# Exploring a minibinder for a MerR family regulator

The starting design is a 73-residue minibinder with three helices, and the prediction finds no reliable way to seat it on its target, a MerR HTH family regulatory protein from Paenibacillaceae. All structures and outcomes here are computed, with binding judged from predicted interfaces rather than measured.

Target sequence: MERMYTLATIAHKLSASNRGRFVSEDTVMSWVRSGTLKAERVPNNKRGYGRYPYLVEEAHLVKVLQEKGYDITLIVPNAE

Starting design: MSEEERRKIREIVERYVKERREEFRREFKKKPRDLIRFLVQSYREAEGLEVDRPDPSFEEEARYVKELLKELL

Co-folded model of the target and the binder:
Amino acid sequence: MERMYTLATIAHKLSASNRGRFVSEDTVMSWVRSGTLKAERVPNNKRGYGRYPYLVEEAHLVKVLQEKGYDITLIVPNAE
Amino acid sequence: MSEEERRKIREIVERYVKERREEFRREFKKKPRDLIRFLVQSYREAEGLEVDRPDPSFEEEARYVKELLKELL
Repeated sequence: MERMYTLATIAHKLSASNRGRFVSEDTVMSWVRSGTLKAERVPNNKRGYGRYPYLVEEAHLVKVLQEKGYDITLIVPNAE
Repeated sequence: MSEEERRKIREIVERYVKERREEFRREFKKKPRDLIRFLVQSYREAEGLEVDRPDPSFEEEARYVKELLKELL
């Protein structure tokens, strides 16, 4: 099963690893609005957490973050 | 809130403070709610909980994180 990420979770993971710069959920949403990050809207009865009802597939998220220059190890669960 | 939960929250906060102390000092002074929320989210992620869904315990967790930041920063 493909792991799915809310925009809030994406923002949190980027903020955890991006020393000196927090990434807001609004910033991640701007990527969705621009078409850079493809996200699927969740119906209200399956609504995820956060300000925006969107889910992003892991493989696509990894690709987009690599293109933006982020360290992708940030998305892989950290055993530490 | 249990002592076990307090201990786990402290572990997470101390780990982040050790790595990002000066950043956290600036953020705590400027917009403490963002930093507090980030640390609660980090604790929840480590515990396998939903990171972003507010629930009755969120405020309790946030209050304790705020106390820890006042102590550590």

## Variant 1

What does P54V do in the loop after the binder's second helix?

Result: It is predicted to be harmless but no help. Replacing the rigid proline leaves the placement uncertain, so the starting design stays.

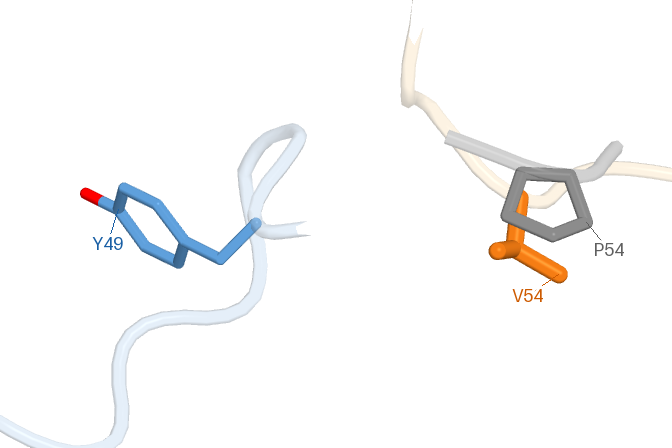
P54V near target Tyr49, with the old side chain gray, the new one orange and target residues blue. These views use one predicted model apiece and draw its polar contacts as dashes; the discussion ignores those that don't recur across predictions.

## Variant 2

How does F38L/E45L, with leucines along the second helix, fare?

Result: It ranks lower than the start. An aromatic ring and a negative charge are gone, but neither design docks reliably enough for contacts to explain the drop.

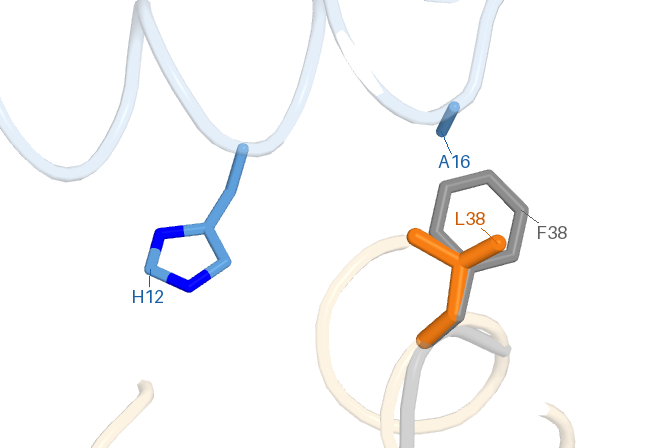
F38L near target His12 and Ala16, with the old binder superimposed on the new pose.

## Variant 3

What happens when Y16W enlarges a ring in the first helix?

Result: The ranking is essentially unchanged. Tryptophan offers more surface than tyrosine, yet no dependable interface forms.

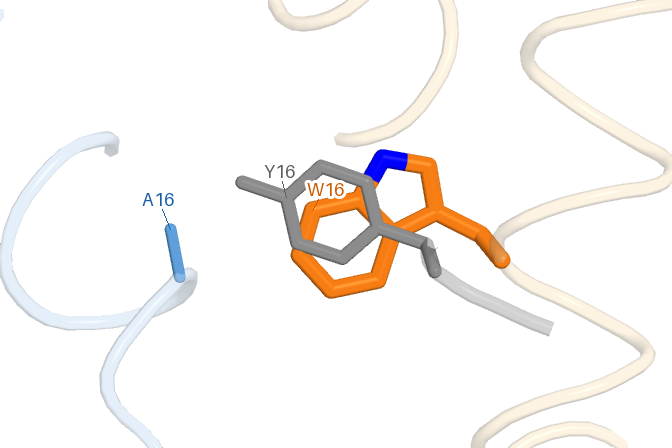
Y16W near target Ala16.

## Variant 4

E19R/L35F/E45Y reverses a charge in the first helix and adds rings to the second. What follows?

Result: The variant underperforms in silico. Its position on the target remains unsettled, and no individual swap can be blamed.

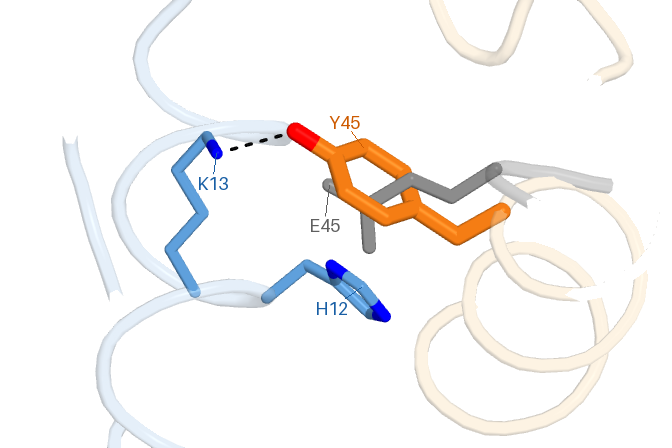
E45Y near target His12 and Lys13.

## Variant 5

How does F38I/E45I/D52N, altering the second helix and the following loop, compare?

Result: It comes out behind in the prediction. It removes a ring and two negative charges, and again there are no trustworthy contacts to interpret.

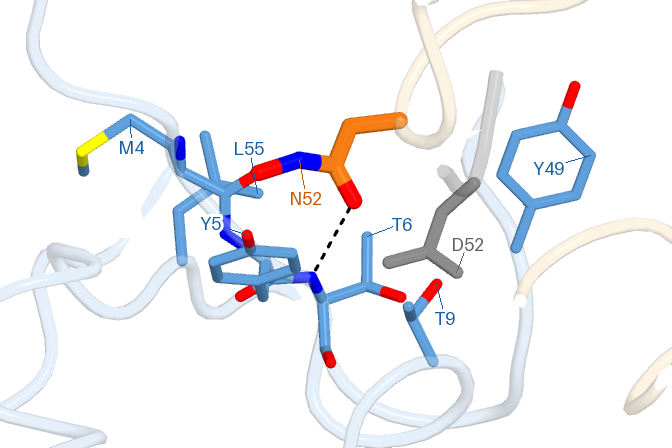
D52N near target Thr6, Thr9 and Tyr49, with the old binder superimposed on the new pose.

## Variant 6

What is the effect of R20Y in the first helix?

Result: It is predicted to diminish binding. This lone swap suggests that the long, charged arginine suits the position better than tyrosine, though the uncertain docking cannot show why.

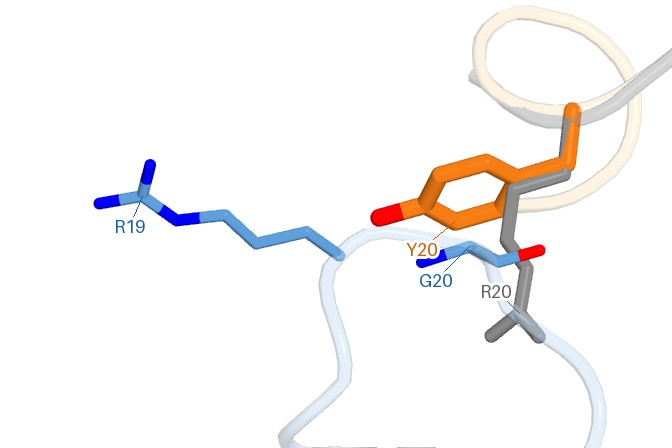
R20Y near target Arg19 and Gly20, with the old binder superimposed on the new pose.

## Variant 7

Does R53V, trading a loop charge for a small hydrophobic group, make a difference?

Result: It ranks about level with the start. The binder still has no settled placement.

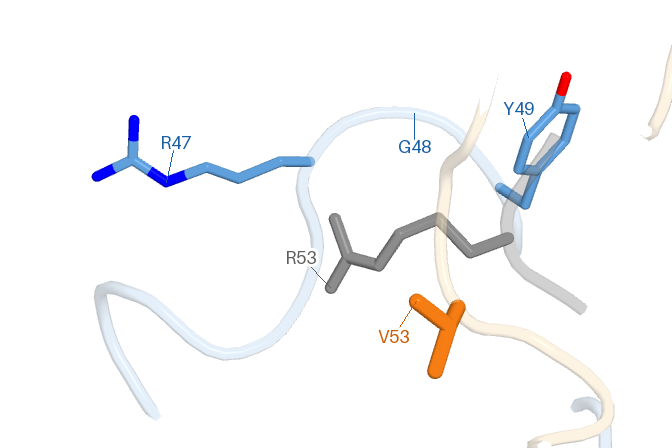
R53V near target Arg47, Gly48 and Tyr49.

## Variant 8

What comes of E19M/S42L/R53W, which makes both of the first two helices and the loop more hydrophobic?

Result: The combination is predicted to be harmful. The extra nonpolar surface yields no defined interface, and the starting design remains the best design so far.

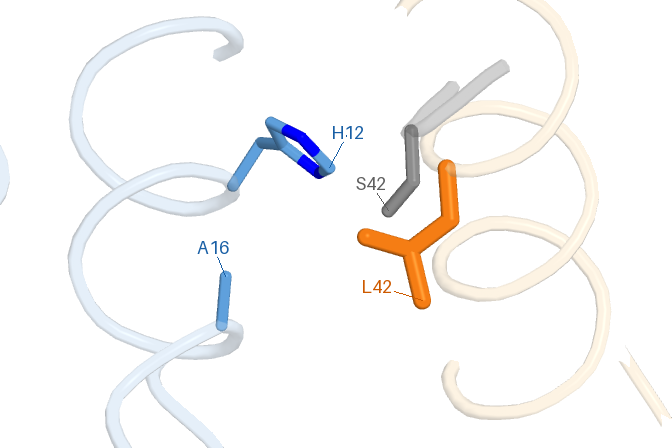
S42L near target His12 and Ala16.

## Variant 9

D34E/Q41F lengthens an acid and introduces a ring, both in the second helix. How does it fare?

Result: It is predicted to boost binding greatly and becomes the best design so far. The binder now has a defined pose, with its Phe41 against target Ala8, His12 and Tyr49. A flat, nonpolar ring plausibly suits this patch of methyl and aromatic groups better than glutamine's amide.

Binder Glu34 rests against target Phe22 and Ser24, despite lying near the like charge of target Asp26. The swaps arrive together, so this variant cannot divide the credit.

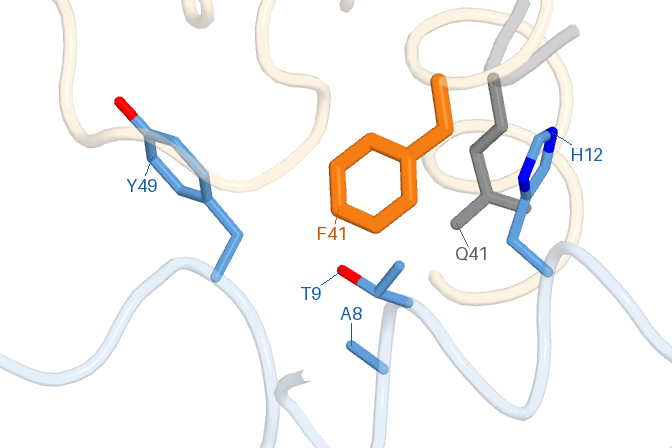
Q41F with target Ala8, Thr9, His12 and Tyr49.

## Variant 10

What happens when F41I puts a branched aliphatic side chain in the second helix?

Result: It ranks far lower, and Phe41 is retained. The ring's contacts with target Ala8, His12 and Tyr49 give way to uncertain docking, even with binder Glu34 still present. Hydrophobicity alone seems insufficient: the site probably needs phenylalanine's reach and flat face.

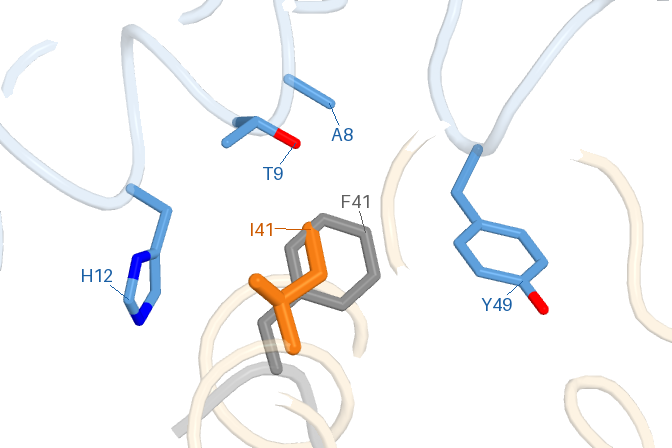
F41I with target Ala8, Thr9, His12 and Tyr49.

## Variant 11

How does E27N/E34Q/R53K, placing amides in the first two helices and lysine in the loop, compare?

Result: It underperforms the best design so far in silico. Binder Asn27 still meets target Phe22, and Lys53 only grazes target Tyr49, as arginine did. Gln34, however, loses target Ser24 and scarcely reaches Phe22.

Elsewhere, binder Pro54 gains contact with Tyr49, but binder Lys31 loses its salt bridge to target Asp26, Arg37 leaves target Tyr49, and Val51 leaves target Thr9. These losses may outweigh any relief of repulsion at position 34.

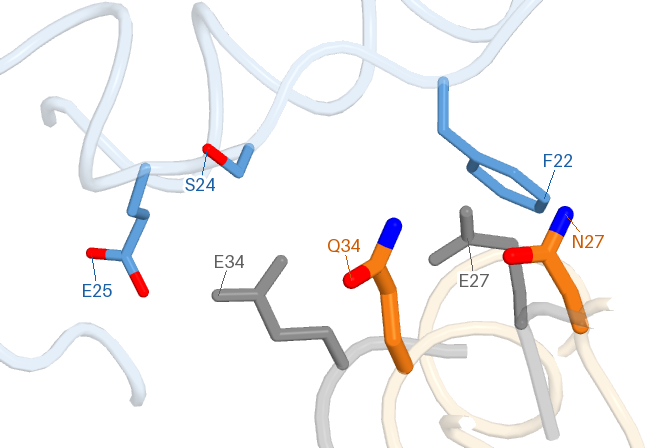
E34Q and E27N with target Phe22, Ser24 and Glu25.

## Variant 12

What does the charge reversal K31D do in the loop between the first two helices?

Result: It is predicted to be helpful and is carried forward. Binder Lys31 paired with target Asp26, whereas Asp31 forms a salt bridge with target Arg51. Binder Glu23 and Glu34 gain hydrogen bonds to the backbone of target Arg21 and Glu25, respectively. Binder Arg37 reaches target Ala8, while Pro54 loses target Gly48.

With both charges available nearby on the target, the benefit may come from how the new pairing seats the binder.

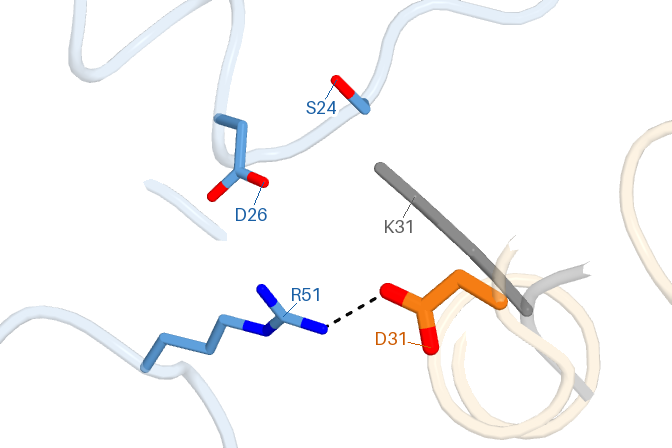
K31D with target Ser24, Asp26 and Arg51.

## Variant 13

E27Y/E34A/R53E adds a ring to the first helix, trims the second and reverses a loop charge. What follows?

Result: It comes out far behind in the prediction. Binder Tyr27 keeps contact with target Phe22, and position 53 stays marginal. Ala34 gives up glutamate's contacts with target Phe22 and Ser24 and its hydrogen bond to the Glu25 backbone. Binder Arg37 also loses target Ala8 and its bond to the Tyr49 backbone.

New contacts, binder Phe24 with target Phe22 and binder Glu50 with target Arg3, do not compensate. Shortening position 34 is a likely cause, though it is not isolated.

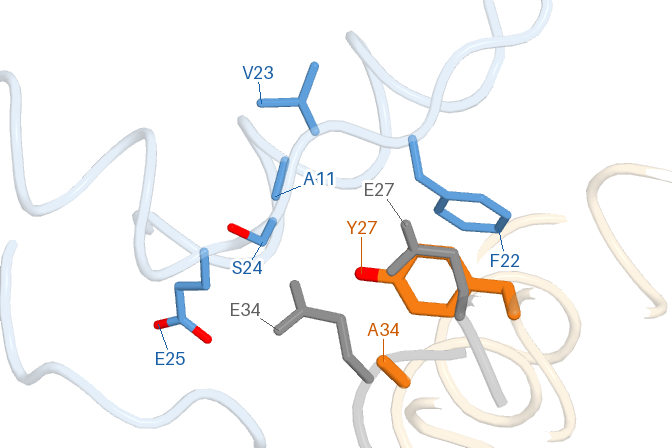
E34A and E27Y with target Phe22, Ser24 and Glu25.

## Variant 14

What is the effect of L39F/R53N/F58Y, spanning the second helix, the loop and the third helix?

Result: It outperforms the best design so far in silico and takes its place. Binder Phe39, like leucine, has no steady target contact. Asn53 only brushes target Tyr49, and Tyr58 lies against that residue as phenylalanine did.

Binder Glu50 gains a salt bridge to target Arg3, while binder Glu23 loses its contacts with target Gly20 and Arg21. That bridge also appears with E27Y/E34A/R53E, so it is no guarantee of improvement. The contacts do not clearly explain the gain.

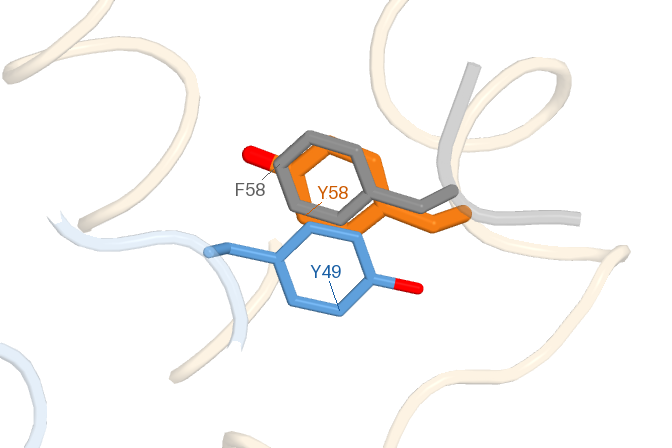
F58Y beside target Tyr49.

## Variant 15

How does D55S, removing an acid from the loop before the third helix, fare?

Result: It is predicted to be neutral, and Asp55 stays. Either residue hydrogen-bonds to target Tyr49 through its own backbone, which probably explains why the side chain matters little.

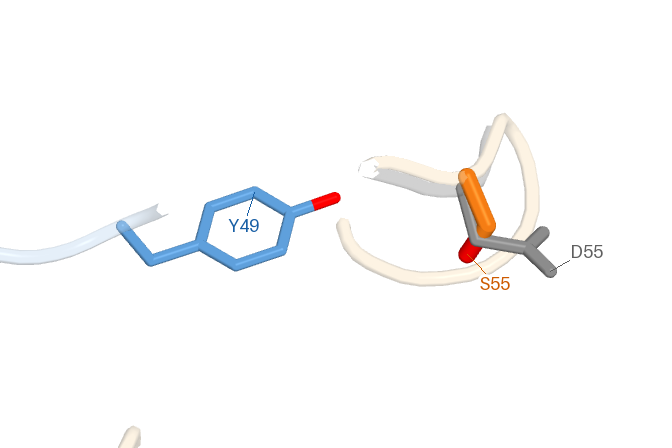
D55S beside target Tyr49.

## Variant 16

What happens when F24Y/E27D adds a hydroxyl and shortens an acid in the first helix?

Result: The pair is predicted to diminish binding sharply. Binder Phe24 only skimmed target Phe22, while Tyr24 meets target Gly20 and bonds to its backbone. Asp27 still touches Phe22. Binder Tyr16 and Arg20 also gain contacts along target residues 18 to 20.

However, hydrogen bonds vanish between binder Arg20 and target Ser15, binder Glu23 and target Phe22, and binder Ser42 and target His12. The first helix seems to shift, trading established bonds for less useful contacts.

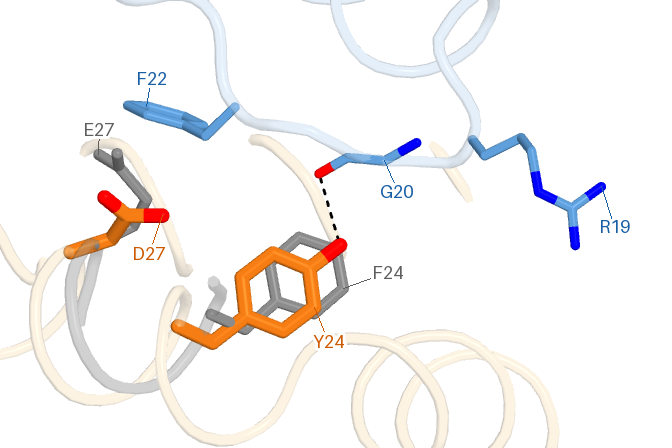
F24Y and E27D with target Arg19, Gly20 and Phe22.

## Variant 17

Y16V/F41R/D52E replaces rings in the first two helices and lengthens a loop acid. How does it compare?

Result: It ranks much lower. Binder Val16 loses tyrosine's faint contact with target Ala16. Arg41 bonds to target Thr9 and still touches His12, but abandons Ala8 and Tyr49. Glu52 also bonds to Thr9 and keeps a backbone link to Tyr49, while losing aspartate's hold on target Thr6 and Gly48.

Binder Arg37 loses Ala8 and Tyr49 too. Binder Glu19 gains a bond to target Asn18, but binder Asp31 and Glu34 now approach like charges at target Asp26 and Glu25. The disruption around Tyr49 is a plausible cause.

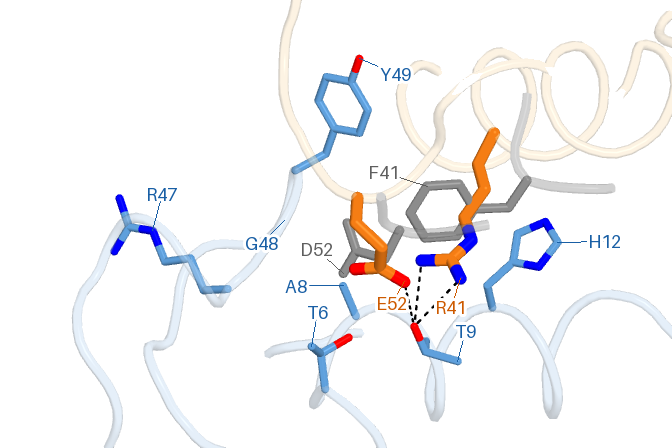
D52E and F41R with target Thr6, Ala8, Thr9, His12, Gly48 and Tyr49.

## Variant 18

What comes of F41H/D52E/Y58F, with a polar ring in the second helix, a longer loop acid and one less hydroxyl in the third helix?

Result: It is predicted to be very harmful. Binder His41 keeps target His12 and Tyr49 but misses Ala8, and Phe58 makes only light contact with Tyr49. Glu52 touches target Thr6 and Tyr49 and bonds to Thr9, but loses aspartate's hydrogen bonds to Thr6 and the Tyr49 backbone.

Binder Arg37 again loses Ala8 and its bond to Tyr49, and binder Ser42 loses its backbone bond to His12. Glutamate may be too long for position 52, but both variants carrying it also replace Phe41, so the effects cannot be separated.

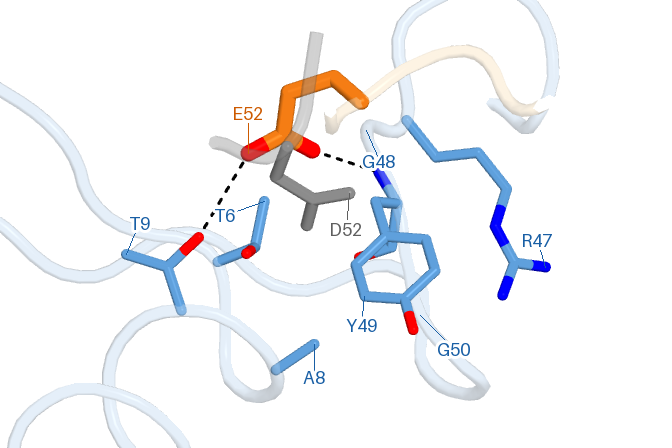
D52E with target Thr6, Thr9, Gly48 and Tyr49.

## What this target wants

The best design overall is variant 14, which carries K31D/D34E/L39F/Q41F/R53N/F58Y. It ranks far higher than the start and has a confidently predicted interface.

Final design: MSEEERRKIREIVERYVKERREEFRREFKKDPRELIRFFVFSYREAEGLEVDNPDPSYEEEARYVKELLKELL

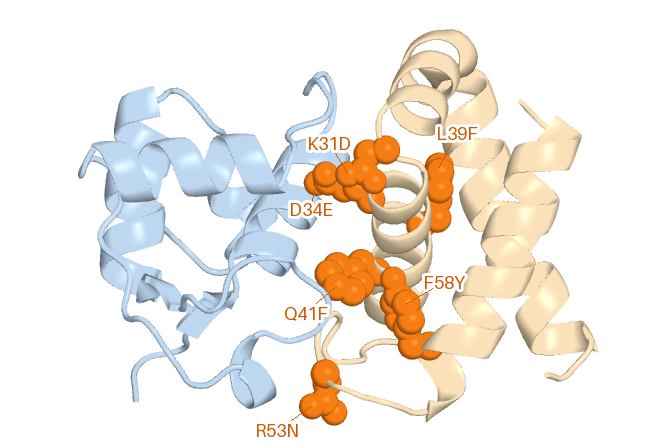
The final complex, with the target pale blue, the binder pale orange and side chains that differ from the start as orange spheres.

The predictions favor a second helix that lays aromatic rings against the target. Binder Phe41, meeting target Ala8, His12 and Tyr49, has the clearest support. Beside it, binder Phe38 covers target His12, Ser15, Ala16 and Phe22, and binder Leu35 and Glu27 also touch Phe22.

Polar groups surround this core. Binder Glu34 reaches target Phe22, Ser24 and the Glu25 backbone, and the short Asp52 bonds to target Thr6 and the Tyr49 backbone. Binder Arg37, Glu45 and Glu50 pair with target Glu25, Lys13 and Arg3, respectively. Binder Ser42 bonds to target His12, while binder Arg20 and Glu23 hold the target backbone at Ser15, Gly20 and Phe22. Aspartate is favored over lysine at binder position 31, although its bridge to target Arg51 is not among the final contacts.

At the margins, binder position 55 accepts serine, and position 53 makes little contact. The predictions argue against isoleucine at position 41 and tyrosine at position 20. Less directly, since these swaps come in combinations, they discourage arginine or histidine at 41, alanine or glutamine at 34, glutamate at 52, and the pairing of Tyr24 with Asp27.